A phenylalanine on a strand of shikimate kinase, with a helix bearing a pair of isoleucines close by, marked the site we will look at today. The enzyme came from Eubacteriales, and the binder was a nanobody of 125 residues. Every structure and every change in binding you will hear about was computed, and none was measured.

Here is the target: MKARVSKCNNIILIGFMGTGKTTVGKLLAQRIGYRFVDTDQVIEQEVGLSIPEIFLKYGEQHFRQLEKQAIRRILTRSGMVLATGGGAVMDPANFSFLKEKGCVIALDASENTLWERLKAAKDRPMLFSDNPREKMKSLLEMRRPVYYKAHFVLPVDGKSPQEVVDDIIAIIKPEGGDDHTE

And here is the starting nanobody: QVQLVESGGGLVQAGGSLRLSCAASGRTEYVIRYGWFRQAPGKEREFVAAIRVIGGSTYYADSVKGRFTISRDNAKNTVYLQMNSLKPEDTAVYYCAARELKKRSRITDFDNGYWGQGTQVTVSS

Residues are numbered sequentially along each chain, with no antibody scheme. At the outset, the binder's CDR1 lay along the target's strand, with E29 and Y30 against Y148 and V153, and I32 against F152. From CDR2, I54 nestled among the target's C103, H151, F152, I171 and I172, while L101 in CDR3 rested on the helix at D167 and I171. A script chose the edits, and each mutant was compared with the best design up to that point, which I will call the parent sequence.

We begin with R27V, in the binder's CDR1, where the arginine had no lasting contact with the target. Predicted binding went sharply down against the parent sequence, and the mutant could not be placed on the target with confidence. The contacts did not explain this. Perhaps a branched valine disturbed the loop leading into E29 and Y30.

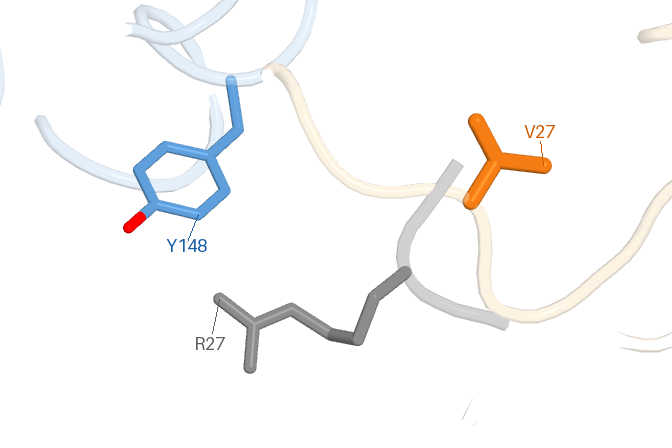
R27V near the target's Y148, with the mutant laid onto the parent's pose, the old side chain in gray, the new one in orange and the target in blue. Dashes in these pictures mark polar contacts in a single prediction; only those that persist from model to model count as bonds in the text.

Y30M changed a CDR1 tyrosine that hydrogen-bonded to the target's Y148 and lay against V153 and P155. The calculation suggested that this edit greatly diminished binding. No reliable pose emerged. Methionine is hydrophobic but has neither a hydroxyl nor a flat ring, so it probably could not replace the hydrogen bond or the fit against the strand.

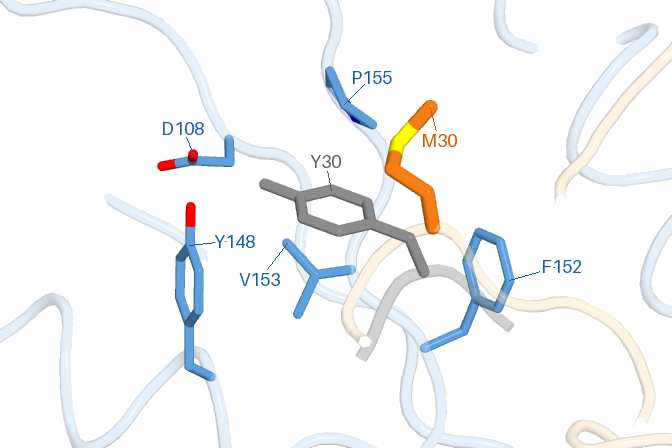
Y30M with the target's D108, Y148, F152, V153 and P155.

Over in CDR3, R106Y replaced an arginine that only grazed the target's D178 and D179. With this edit, computed binding came out weaker than for the parent sequence, and the pose was uncertain. A positive charge may have been useful near that acidic tail, even without close contact.

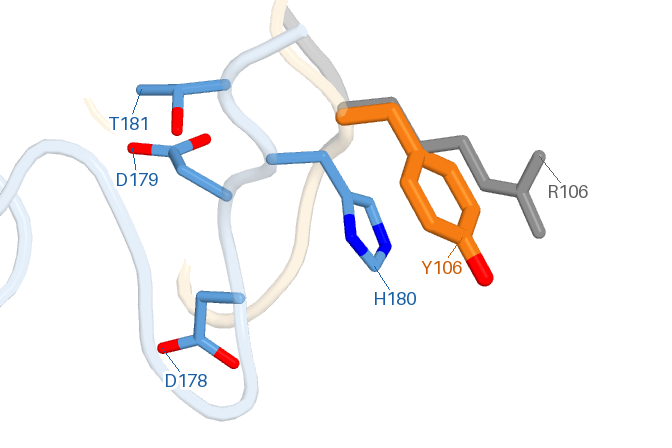
R106Y with the target's D178, D179, H180 and T181.

V53L lengthened a CDR2 side chain that just brushed the target's H151. Of the two, the parent sequence was the better predicted binder by a wide margin. The mutant found no convincing position on the target. Since the valine sat immediately before the binder's I54, extra bulk might have unsettled that residue's fit.

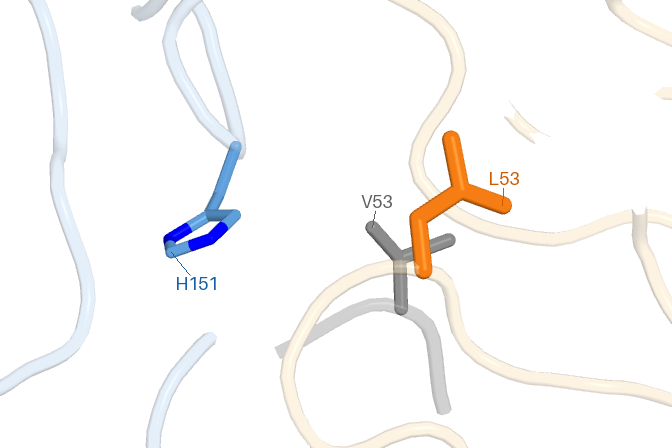
V53L beside the target's H151.

Next door, R52N replaced a CDR2 arginine that skimmed the target's A170, K173, E175 and G177. The computed verdict was an improved binder, and this mutant became the parent sequence. The asparagine made no persistent contact, so the gain presumably came from removing something. A long, charged side chain may have been awkward beside the end of the helix and K173.

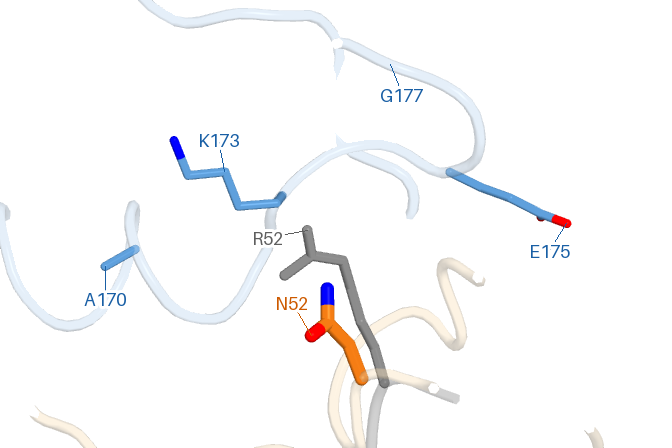
R52N with the target's A170, K173, E175 and G177.

N52H then changed that same asparagine, which was holding on to nothing in the target. Predicted binding went up again, and the histidine was carried forward. It hydrogen-bonded to the backbone of the target's I171 and leaned on P174. Elsewhere, the binder's L101 picked up A170, although Y30 lost its packing against Y148. Backbone carbonyls at the end of a helix often lack partners, and a compact ring with a hydrogen-bond donor probably suited that spot.

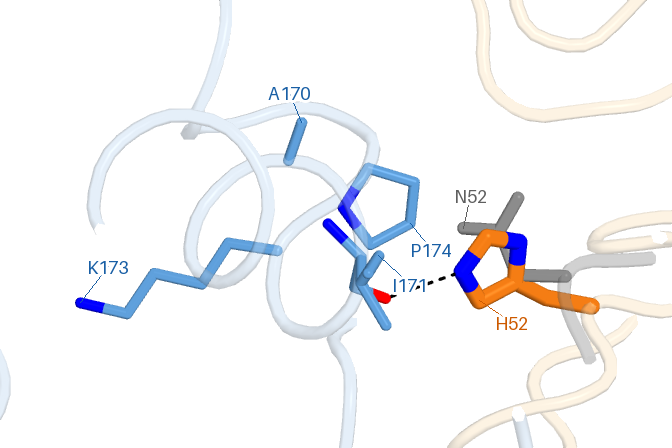
N52H with the target's A170, I171, K173 and P174.

R104Y took us back to CDR3, where the arginine rested against the target's H180. By the prediction, the edit likely cost a great deal of binding. The complex no longer had a trustworthy pose. With the target's D178 nearby, a stiff, neutral ring may have been a poor substitute for a flexible, positive side chain.

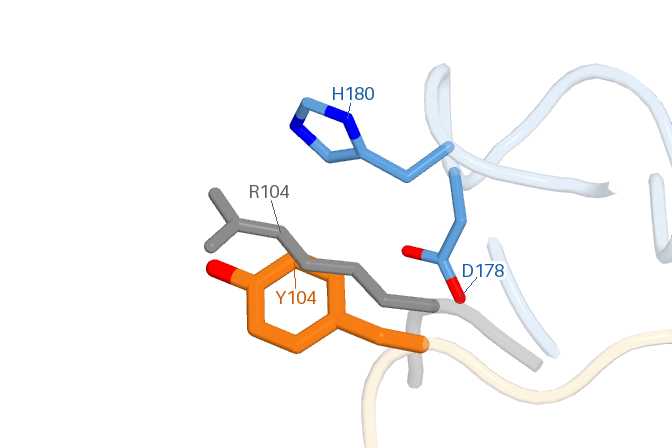
R104Y, laid onto the parent's pose, with the target's D178 and H180.

R33I altered a CDR1 arginine that had only a glancing contact with the target's P174. With isoleucine there, modelled binding came out far weaker than for the parent sequence. The new side chain made no regular contact, and the nanobody shifted. Its H52 came away from P174, its L101 left A170, and its K103 lost a salt bridge to the target's D167. I would infer that the arginine helped hold the neighbouring loops in place.

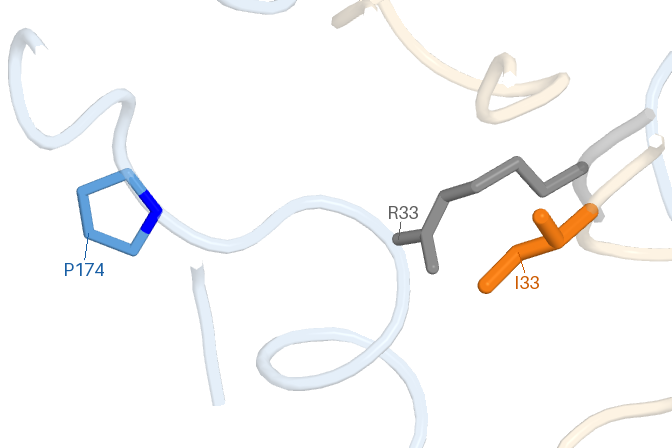
R33I beside the target's P174.

R104K revisited the CDR3 arginine lying against the target's H180. Between this mutant and the parent sequence, neither was clearly the better predicted binder, so the arginine stayed. Lysine gave up the H180 contact, and the salt bridge from the binder's K103 to D167 disappeared too. Neither contact seemed essential, then. Set beside the tyrosine result, this suggested that charge or flexibility mattered more here.

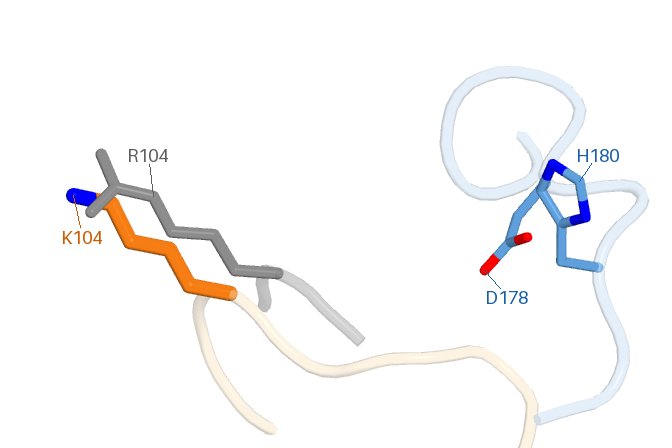
R104K with the target's D178 and H180.

R106K made the same exchange farther along CDR3, at an arginine that had no consistent target contact in this parent. The predicted verdict was an equivalent binder, and the edit was not kept. Lysine found no partner either. It did preserve the charge that tyrosine had removed, which fitted the idea of a loose attraction to the acidic tail.

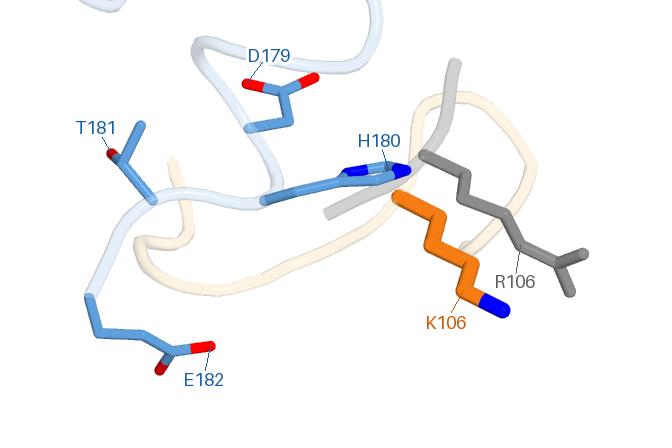
R106K with the target's D179, H180, T181 and E182.

V53L came up again, now with H52 beside it and the valine still only brushing the target's H151. Computed binding fell steeply relative to the parent sequence. The leucine had no stable contact with the target. A similar result on two backgrounds suggested that CDR2 needed valine's compact shape, though the contacts gave no direct reason.

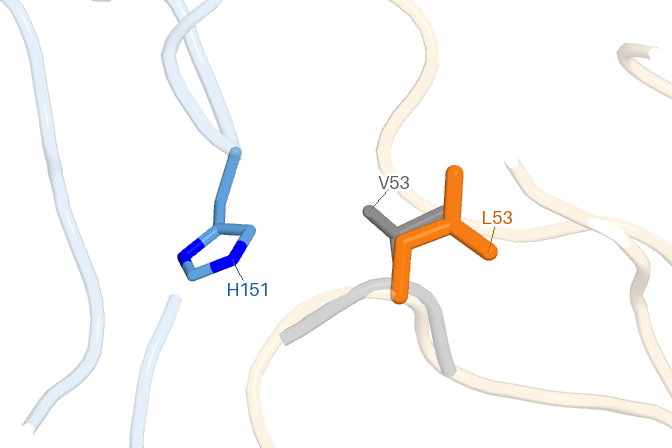
V53L on the H52 background, beside the target's H151.

L101M changed the CDR3 leucine that sat on the target's helix against D167, A170 and I171. The modelling indicated that the edit likely weakened binding a great deal. Methionine still reached D167 and I171 but missed A170, the pose moved, and the binder's I107 lost touch with P174. Leucine's branched end probably fitted the helix surface in a way that a slender, flexible chain could not.

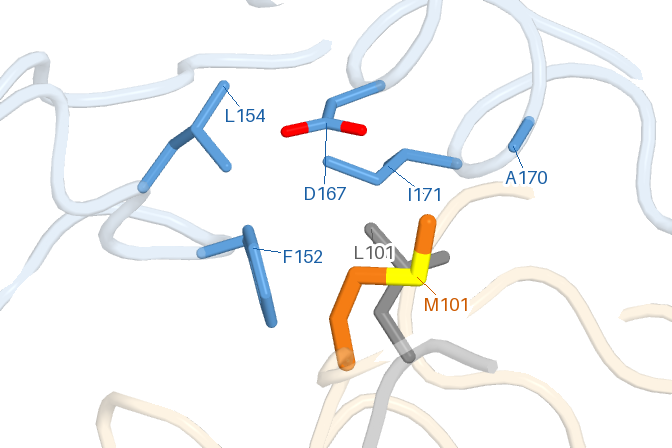
L101M with the target's F152, L154, D167, A170 and I171.

E29Q involved a CDR1 glutamate that lay against the target's Y148 and V153 and made a backbone-to-backbone hydrogen bond with V153. With glutamine, predicted binding came out stronger, and this mutant took over as the parent sequence. The contacts were unchanged, so they could not account for the gain. Glutamine is nearly the same shape but neutral, and it may have been easier to tuck against a largely nonpolar surface.

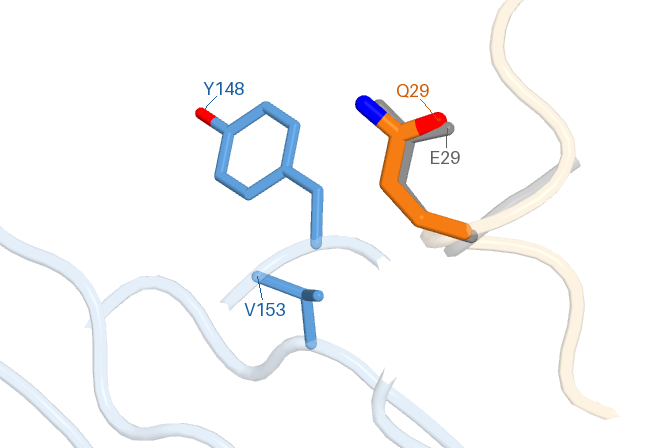
E29Q with the target's Y148 and V153.

N112G removed the side chain of a CDR3 asparagine that stood clear of the target. Asked which was the better binder, the calculation favored neither, and the parent sequence stayed. Glycine made no contact either, and the loop apparently tolerated its extra freedom.

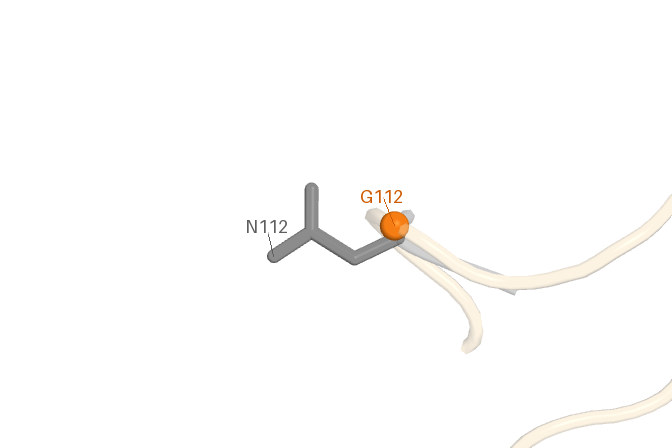
N112G, with no target residue close enough to be drawn.

G55Y put a ring on a CDR2 glycine that lightly touched the target's K7, C8 and C103. The computed verdict was a badly impaired binder. Yet the tyrosine hydrogen-bonded to the target's S6 and to the backbone of I172 and K173, and it pressed against K7, C8, I172, K173 and P174. Notice what came with those contacts: the pose shifted, and the binder's I54 lost I172. The ring probably made room for itself at the expense of the existing fit.

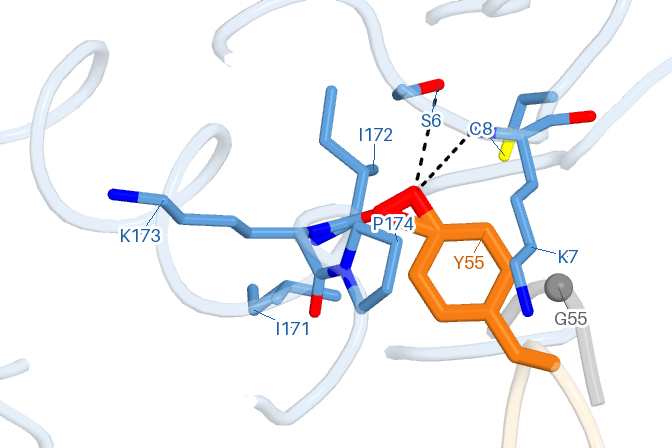
G55Y with the target's S6, K7, C8, I171, I172, K173 and P174.

S105P replaced a CDR3 serine that was just within reach of the target's E175. Predicted binding stayed about level with the parent sequence, and the serine was retained. Proline made no lasting contact, and the binder's I107 slipped off E175. The loop seemed able to accept a stiffer backbone, and those contacts with the tail apparently counted for little.

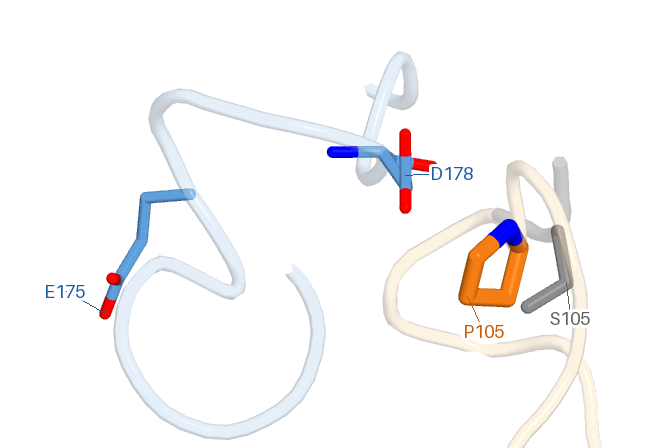
S105P with the target's E175 and D178.

That left the E29Q mutant as the best design overall, carrying Q29 and, by way of asparagine, H52. It was predicted to bind far better than the starting nanobody, with a confidently modelled interface.

Here is its sequence: QVQLVESGGGLVQAGGSLRLSCAASGRTQYVIRYGWFRQAPGKEREFVAAIHVIGGSTYYADSVKGRFTISRDNAKNTVYLQMNSLKPEDTAVYYCAARELKKRSRITDFDNGYWGQGTQVTVSS

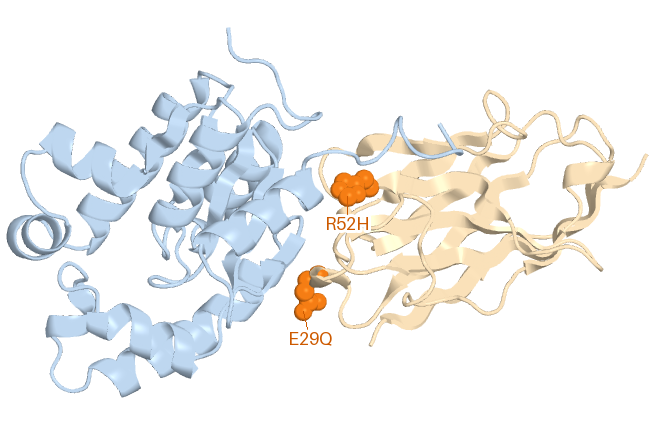
The whole final complex, with the target in pale blue, the binder in pale orange and the side chains that differ from the start as orange spheres.

So what did this target want from a binder? Along its strand, the predictions favored a neutral glutamine at binder position 29, backbone-bonded to V153, and a tyrosine at 30, hydrogen-bonded to Y148 and lying over V153 and P155. In the hydrophobic centre, around the target's F152 and I171, the best design used branched side chains: I32, I54 and L101. Of these only the leucine was varied, and the predictions preferred it to methionine. At the end of the helix, they favored a histidine at binder position 52, bonded to the backbone of I171.

At the rim, the binder's Y59 rested on P174, I107 lay against E175 and G176, and R106 hydrogen-bonded to H180. Near that acidic tail, the predictions favored flexible, positive side chains at binder positions 104 and 106, where lysine did about as well as arginine and tyrosine did worse. They argued against extra bulk at 53 and 55, and against trading the arginines at 27 and 33 for branched hydrophobic residues, however little those touched the target. Above all, they favored small changes that left the central packing where it was.